# Fitting an antibody to a bacterial ferredoxin domain

Our target is a bacterial protein with a 2Fe-2S ferredoxin-type domain. The site we care about takes in a glutamate-rich helix, the loop that follows it, and a neighbouring patch of strands and helix.

Here is the target: MVAMTFVQASGDRKTVQGLEGESVMQVARRHGLPGIVADCGGELSCATCHVMVDEQWLATMPVLSPDEEEMLECTAETPSASSRLACQLRLTPAHDGLVVHVPRSQK

And here is our starting binder, an antibody Fv: VH: EVQLVQSGAEVKKPGESLKISCKGSGYTFTSYKIGWVRQMPGKGLEWMGIIHPSDSDTRYSPSFQGQVTISADKSITTAYLQWSSLKASDTAMYYCARLRQVTFDLYWGQGTLVTVSS VL: DIVMTQTPLSSPVTLGQPASISCRSSQSLLIPFYDGYLSWLQQRPGQPPRLLIYDRTKRASGVPDRFSGSGAGTDFTLKISRVEAEDVGVYYCMQHREYPYTFGGGTKVEIK

This is the structural model for those sequences.
């Protein structure tokens, strides 16, 4: 089990349990978390699972692919160097305590 | 080598139309936004609007909304800035700039001087 | 719109001496755990602007280490530790947290 925290734009925080190998998008959907839409179901053909990874955790994230980077430029909220698509982030035991921030809008 | 090459200087009269261009090369055109920035003589920089060529998503700064049209033709890797009816107050230097937010980069064209006088 | 206020308007500097440029935003550029939506541009006389500093503190490619950026939230500073003749020009801060992106009014650095 890997604990992770979603921080909403309001400042509300929710810590949930994820499974090793589960994507951050899958964790959010399974727990009914607001603000992650995932219209394409994780197929990297939409930009509706945008999260910003907490600075402390950026180095633990997988390498940003060109396809993901291009899709991030299509997100409703301005992306940053901390921006990732939640469907591309798979939990490992090293991610226990992971914090991600949910933008105000996905559309 | 990345290049943004803008069309040449223009001298126009009030009421005339104008379309200036910005051709990108040396990179994947659809991976970056293209913005247009105005610099009035002796003044600072003003962001006019941006376009993302992959989907033609276009946003205008409020003072330029309805005053200009920004477009792109990805088949020839070119962005455009267009006026339907120029005013003397449109006299300025106009820059295109290539922007990406995630791996941040901001790269500028050489500028196009537009002079509008009666 | 986020208003960027830049001071001083003009900074005449003796060659080899430091220069410091301040930029203040009307709203915080901080979002939860990210504060890199501030850039600095240099515009040499007769040239287009170029990116100097991005992510608040990081030097763009080819920018000498005498340039440094600092600050957070609403208050930001560009420093040139030892001004050289090639540093003459106008410097702008720019926020890109939200559209419309906005610039400071510019600071002219010149050698006296």
């Amino acid at each position: 089990m890997v604990a992770m925290t979603f921080v909403q734009a309001s400042g509300d925080r929710k810590t949930v349990q994820g499974l090793e190998g589960e994507s951050v998008m899958q964790v959010a959907r399974r727990h009914g978390l607001p603000g992650i839409v995932a219209d394409c179901g994780g197929e990297l053909s939409c930009a509706t699972c945008h999260v910003m990874v907490d600075e402390q955790w950026l180095a633990t994230m997988p390498v940003l692919s060109p396809d993901e980077e291009e899709m991030l430029e299509c997100t409703a909220e301005t992306p940053s160097a901390s921006s990732r698509l939640a469907c591309q982030l798979r939990l490992t035991p090293a991610h226990d305590g992971l914090v991600v921030h949910v933008p105000r809008s996905q559309k | 080598e990345v290049q943004l090459v803008q069309s040449g200087a223009e001298v126009k009269k009030p009421g005339e139309s104008l379309k200036i261009s910005c051709k990108g090369s040396g990179y994947t055109f659809t991976s970056y936004k293209i913005g247009w920035v105005r610099q009035m003589p002796g003044k600072g920089l003003e962001w006019m609007g941006i376009i993302h060529p992959s989907d033609s998503d276009t946003r205008y700064s409020p003072s330029f909304q309805g005053q200009v049209t920004i477009s792109a033709d990805k088949s020839i890797t070119t962005a455009y800035l267009q006026w339907s009816s120029l005013k003397a107050s449109d006299t300025a230097m106009y820059y295109c700039a290539r922007l990406r937010q995630v791996t941040f980069d901001l790269y500028w064209g050489q500028g196009t001087l537009v002079t509008v006088s009666s | 719109d986020i208003v960027m206020t830049q001071t001083p308007l003009s900074s005449p500097v003796t060659l080899g001496q430091p220069a410091s440029i301040s930029c203040r935003s009307s709203q915080s550029l901080l979002i939860p755990f990210y504060d890199g939506y501030l850039s600095w541009l240099q515009q040499r006389p007769g040239q287009p602007p170029r990116l100097l500093i991005y992510d608040r503190t990081k030097r763009a490619s080819g920018v000498p280490d005498r340039f440094s950026g600092s600050g957070a939230g609403t208050d930001f500073t560009l420093k040139i530790s030892r001004v050289e003749a090639e540093d003459v020009g106008v410097y702008y801060c720019m926020q890109h947290r939200e559209y419309p992106y906005t610039f400071g009014g510019g600071t002219k650095v010149e050698i006296k």

Numbering runs sequentially along each chain, without an antibody scheme. Binder residues are called heavy or light, and all others belong to the target. Every structure and binding effect here comes from prediction, and none has been measured. We compare each variant with the incumbent, the best design so far.

## 1. Heavy V102F

We begin in CDR-H3, where heavy V102 nestles against target E69, L72 and P79, and its backbone hydrogen-bonds to E73. After heavy V102F, the binder is predicted to hold on far more loosely than the starting design does.

The model cannot place this variant reliably, so we have no new contacts to read. Presumably the ring is too big for the space valine fills. We keep the starting design.

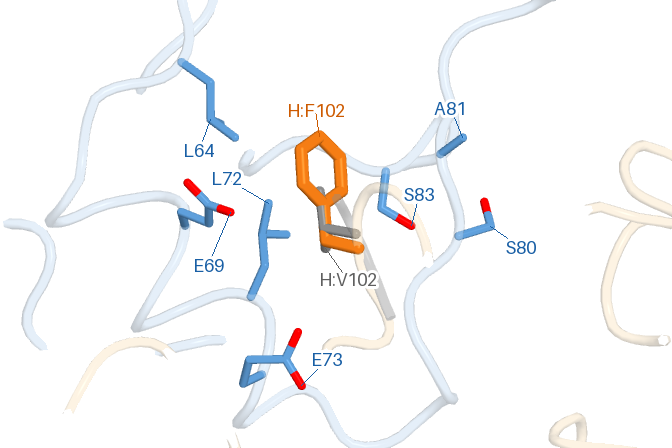
Heavy V102F is shown near target E69, L72 and E73, with the old side chain gray, the new one orange and target residues blue. These views use one predicted model apiece and draw its polar contacts as dashes; some don't hold up in repeat predictions, and the text doesn't count them.

## 2. Light F33Y + light Y37F

In CDR-L1, light F33 rests on target H101, while light Y37 contacts T78 and S80 and hydrogen-bonds to the T78 backbone. Light F33Y + light Y37F leaves predicted affinity about level.

The new tyrosine reaches M52 as well as H101, and the phenylalanine keeps only S80. A gain may be offsetting a loss. Neither swap is kept.

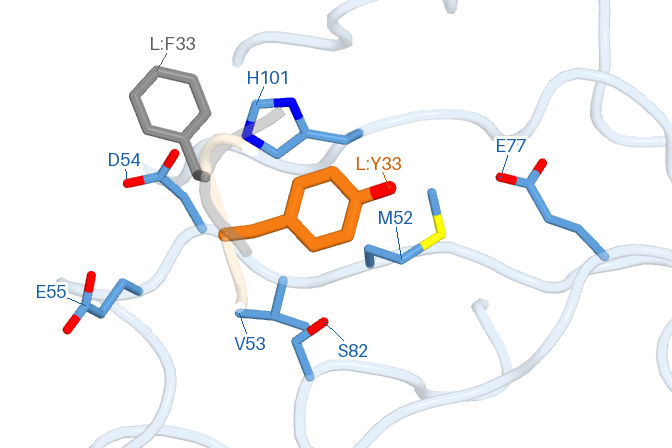
Light F33Y appears with target M52, D54, E55 and H101.

## 3. Heavy S54R

Heavy S54, in CDR-H2, only grazes target E70. On this prediction, heavy S54R would make binding stronger.

Arginine lies against E70 and forms a salt bridge, and heavy T30 picks up a hydrogen bond to the same glutamate. A long, positive side chain probably suits this acidic helix. This variant becomes the incumbent.

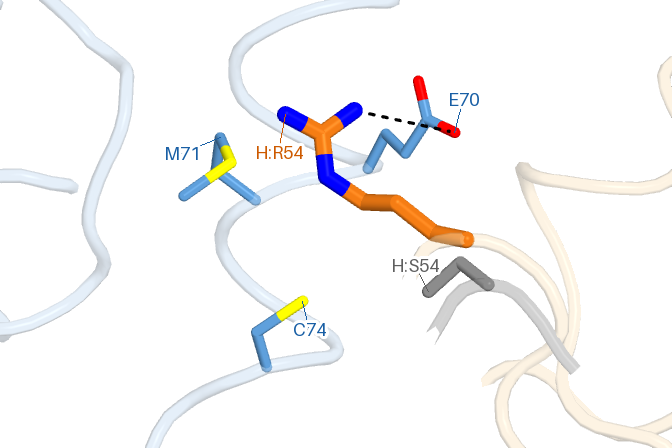
Heavy S54R appears with target E70, M71 and C74.

## 4. Heavy S31I + heavy V102Y

Heavy S31, in CDR-H1, brushes target E70 and E73, and heavy V102 sits against E69, L72 and P79. With heavy S31I + heavy V102Y in place, the binder is expected to bind far worse.

No dependable complex emerges. We cannot separate the swaps, but a second aromatic ring at heavy 102 again suggests crowding. The incumbent stays.

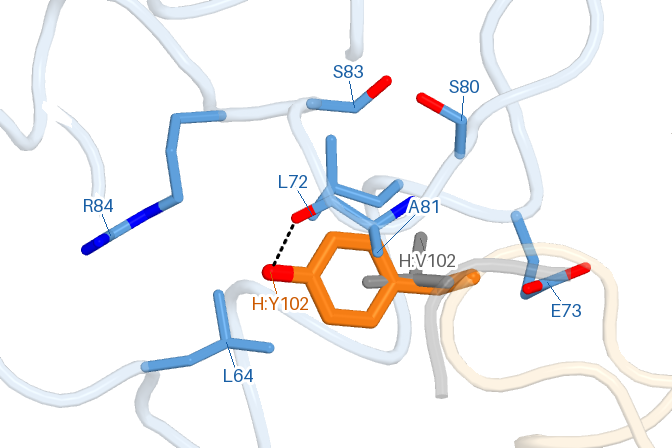
Heavy V102Y appears with target L64, L72 and E73.

## 5. Light P32G + light Y101F

Neither light P32 in CDR-L1 nor light Y101 in CDR-L3 keeps steady contact with the target. With light P32G + light Y101F, modelled binding improves.

The new residues just skim H101 and T78, respectively. Around them, light Y34 gains S82 and light Y99 gains T78, while heavy T30 loses its bond to E70, heavy Q101 leaves T78, and light I31 leaves M52. Removing proline may let the loop resettle, though either swap could be responsible. We carry both forward.

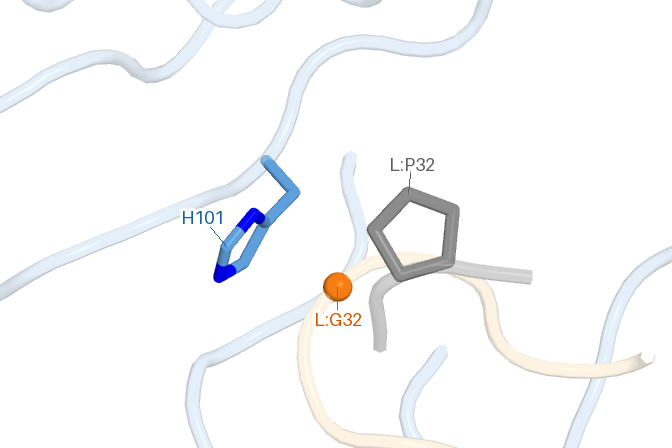
Light P32G appears with target H101.

## 6. Heavy Q101I + light R97Y

Heavy Q101, in CDR-H3, leans on target P79 and bonds to E73 through its backbone. The backbone of light R97, in CDR-L3, bonds to T78. The binder with heavy Q101I + light R97Y is a far weaker predicted hit than the incumbent.

Isoleucine keeps glutamine's contacts, but tyrosine loses the hydrogen bond and hardly meets T78 or R104. Heavy K33 also stops packing against E73. Either loss could matter, and we drop the pair.

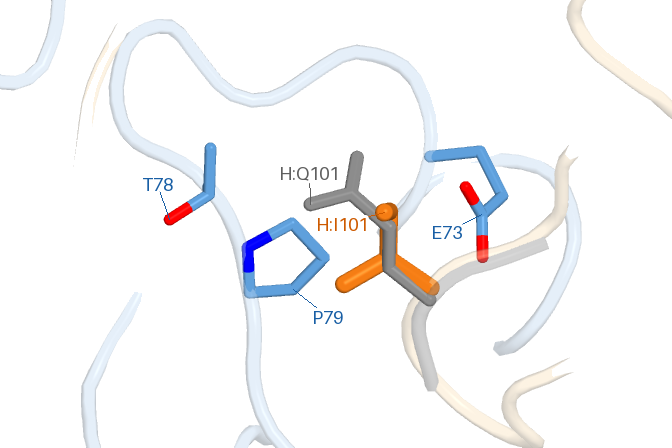
Heavy Q101I appears with target E73, T78 and P79.

## 7. Heavy S31N + light E98T

Heavy S31 now hydrogen-bonds to target E70, while light E98, in CDR-L3, grazes T78. With heavy S31N + light E98T, the computed grip is looser than the incumbent's.

Asparagine keeps the bond and adds packing, and threonine still grazes T78, so the local contacts don't explain the decline. Heavy K33 again loses its packing against E73, which may contribute. We keep neither swap.

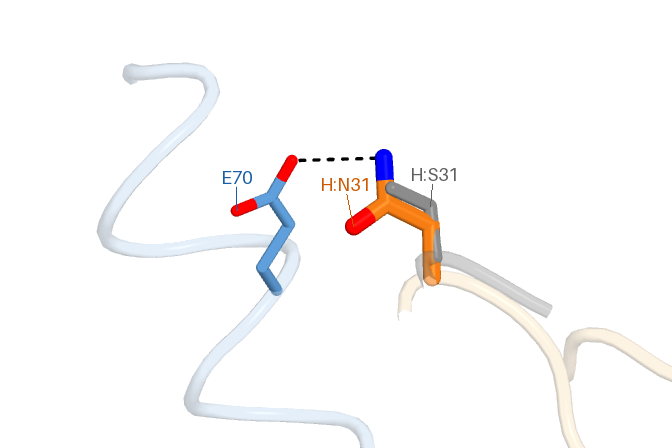
Heavy S31N appears with target E70.

## 8. Heavy S31K

Now take that same serine, bonded to target E70, and change it alone. Heavy S31K gives roughly equal predicted affinity.

Lysine lies against E70 with neither a hydrogen bond nor a salt bridge. Simply putting positive charge near a glutamate seems not to be enough, and the incumbent stands.

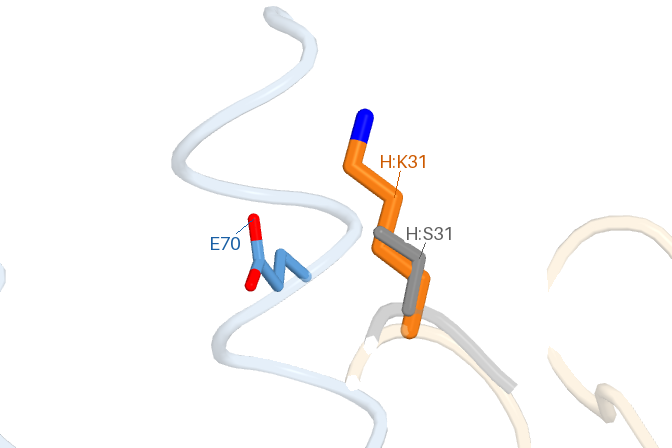
Heavy S31K appears with target E70.

## 9. Heavy D55N + light F33G

Heavy D55, in CDR-H2, scarcely reaches target C74, and light F33 now rests on D54. Heavy D55N + light F33G would, by prediction, strengthen binding.

Asparagine remains marginal at C74, and glycine just brushes E55. The new contacts are next door: heavy H52 settles on C74, and light I31 on M52 and H101. Shedding a negative charge may ease repulsion from this acidic surface, and shedding a ring may let CDR-L1 fit more closely. We cannot divide the credit, and both swaps join the incumbent.

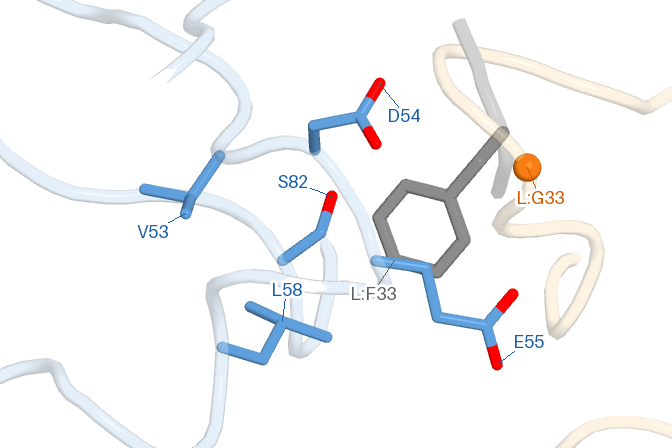
Light F33G appears with target D54, E55 and L58.

## 10. Light Y34I + light Y99F

Light Y34 spreads across target S80, A81 and S82, and light Y99 lies against T78. With light Y34I + light Y99F in place, we get poorer predicted binding.

Isoleucine contacts E55 and S82 but gives up S80 and A81, phenylalanine hardly reaches T78, and light I31 loses H101. The tyrosines probably cover this target loop better, and both stay.

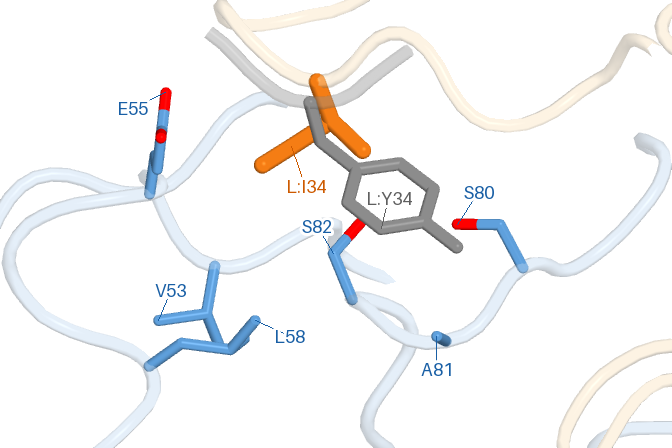
Light Y34I appears with target E55, S80, A81 and S82.

## 11. Heavy N55S + heavy Q101V

Heavy N55 grazes target C74, while heavy Q101 touches P79 and makes its backbone bond to E73. Heavy N55S + heavy Q101V yields a far weaker computed hit.

Serine has no lasting contact, and valine preserves both of glamutine's. Yet heavy K33 loses packing against E73, light I31 leaves H101, and light R97 loses its bond to T78. Valine, like isoleucine, branches near the backbone, which may disturb how CDR-H3 seats its neighbours. The incumbent remains.

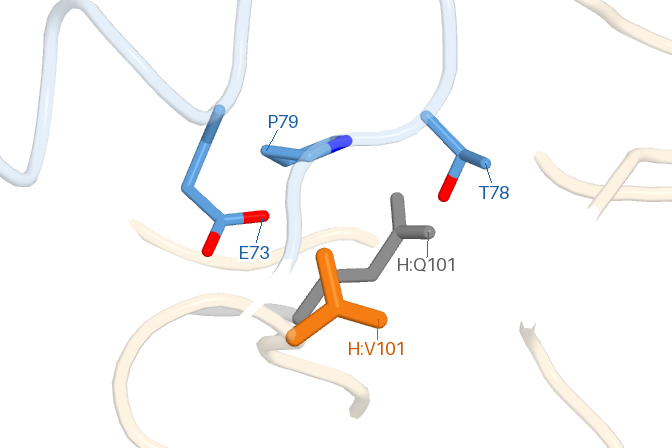
Heavy Q101V appears with target E73, T78 and P79.

## 12. Light G32A + light Y37L

Light G32 now bonds backbone to backbone with target E55, and light Y37 both touches and hydrogen-bonds to S80. After light G32A + light Y37L, the binder is predicted to hold on about as tightly as the incumbent.

Alanine keeps the E55 bond and adds M52 and H101, while leucine nearly loses S80. At T78, heavy Q101 gains a hydrogen bond and light R97 loses one. These trades may cancel, and we leave the incumbent alone.

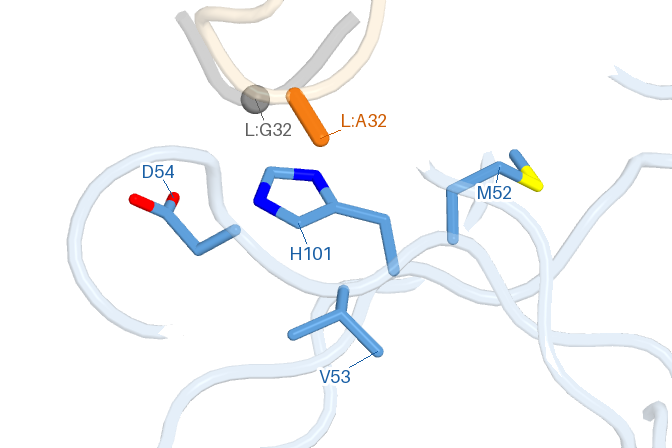
Light G32A appears with target M52, D54 and H101.

## 13. Heavy T103R

Heavy T103, in CDR-H3, hydrogen-bonds to target E69 through both backbone and side chain. Heavy T103R comes out near parity in predicted affinity.

Arginine replaces those bonds with packing and a salt bridge to E69, apparently an even exchange. Threonine stays.

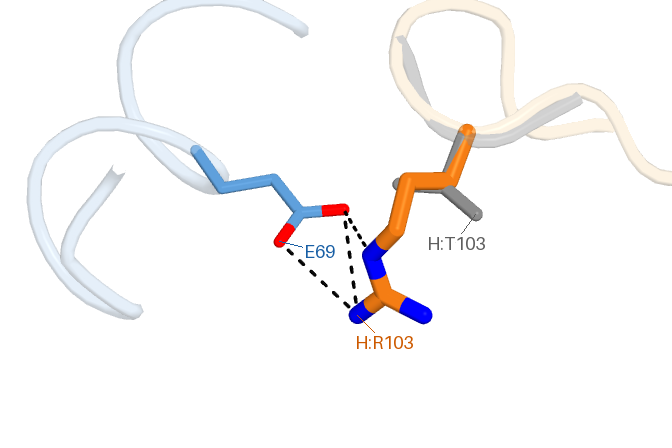
Heavy T103R appears with target E69.

## 14. Heavy Q101I + light G32S

Recall that heavy Q101 engages target E73 and P79, and light G32 bonds to the E55 backbone. On this prediction, heavy Q101I + light G32S would make binding far weaker.

Isoleucine again keeps the local contacts while heavy K33 loses its packing against E73. Serine gives up the E55 bond and takes over M52 and H101 from light I31. Every variant so far that replaces heavy Q101 falls steeply, so that position is our suspect, although none isolates it. We keep the incumbent.

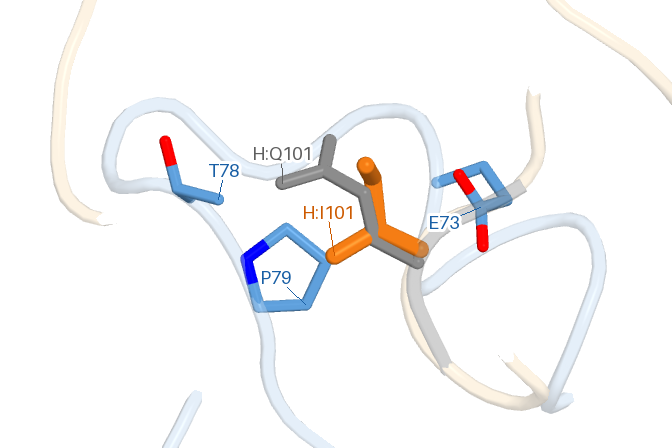
Heavy Q101I is drawn beside target E73, T78 and P79.

## 15. Heavy T103R + light G33Y

Heavy T103 hydrogen-bonds to target E69, and light G33 only skims E55. With heavy T103R + light G33Y in place, the binder is expected to bind worse.

Arginine forms its salt bridge to E69, and tyrosine rests on D54. But light I31 loses H101, light G32 its E55 bond, and light Y34 its contact with A81. Since the arginine alone is about neutral, the likelier cause is a ring displacing CDR-L1. Neither swap is kept.

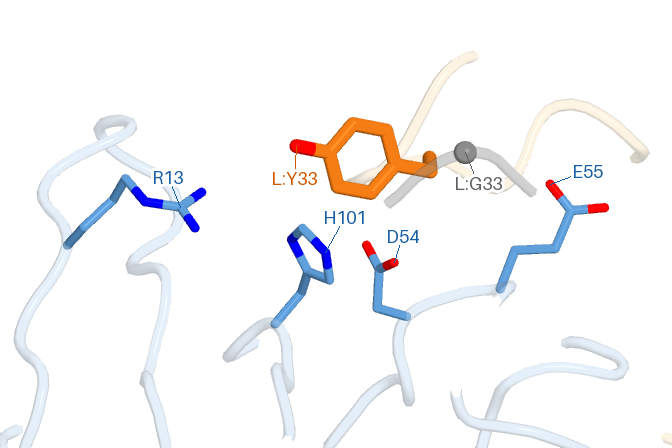
Light G33Y appears with target D54, E55 and H101.

## What this target wants

The best design is variant 9, carrying heavy S54R + heavy D55N + light P32G + light F33G + light Y101F. Its predicted binding is far better than the starting design's, and its interface is modelled with confidence.

Here is its sequence: VH: EVQLVQSGAEVKKPGESLKISCKGSGYTFTSYKIGWVRQMPGKGLEWMGIIHPRNSDTRYSPSFQGQVTISADKSITTAYLQWSSLKASDTAMYYCARLRQVTFDLYWGQGTLVTVSS VL: DIVMTQTPLSSPVTLGQPASISCRSSQSLLIGGYDGYLSWLQQRPGQPPRLLIYDRTKRASGVPDRFSGSGAGTDFTLKISRVEAEDVGVYYCMQHREYPFTFGGGTKVEIK

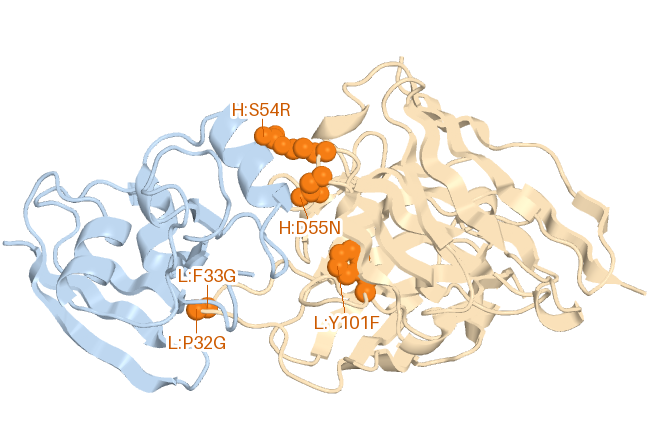
The whole final complex shows the target in pale blue and the binder in pale orange, with side chains that differ from the start as orange spheres.

Along the acidic helix, the predictions favor positive side chains that actually form salt bridges: heavy K33 to E73 and heavy R54 to E70. Heavy H52 and heavy R100 pack against E73, and the small hydroxyl side chains of heavy S31 and heavy T103 bond to E70 and E69. Making either of those last two positive brings no predicted gain.

At the centre, they favor compact, hydrophobic heavy V102 beside glutamine at heavy 101. In the light chain, they favor hydrophobic light I31 against M52 and H101, small residues at light 32 and 33, and tyrosines at light 34 and 99 along the target loop. Those light-chain preferences, like the ones for heavy Q101 and neutral heavy N55, rest on paired swaps.

And they steer us away from aromatic rings at heavy 102 or light 33, and probably from isoleucine or valine at heavy 101.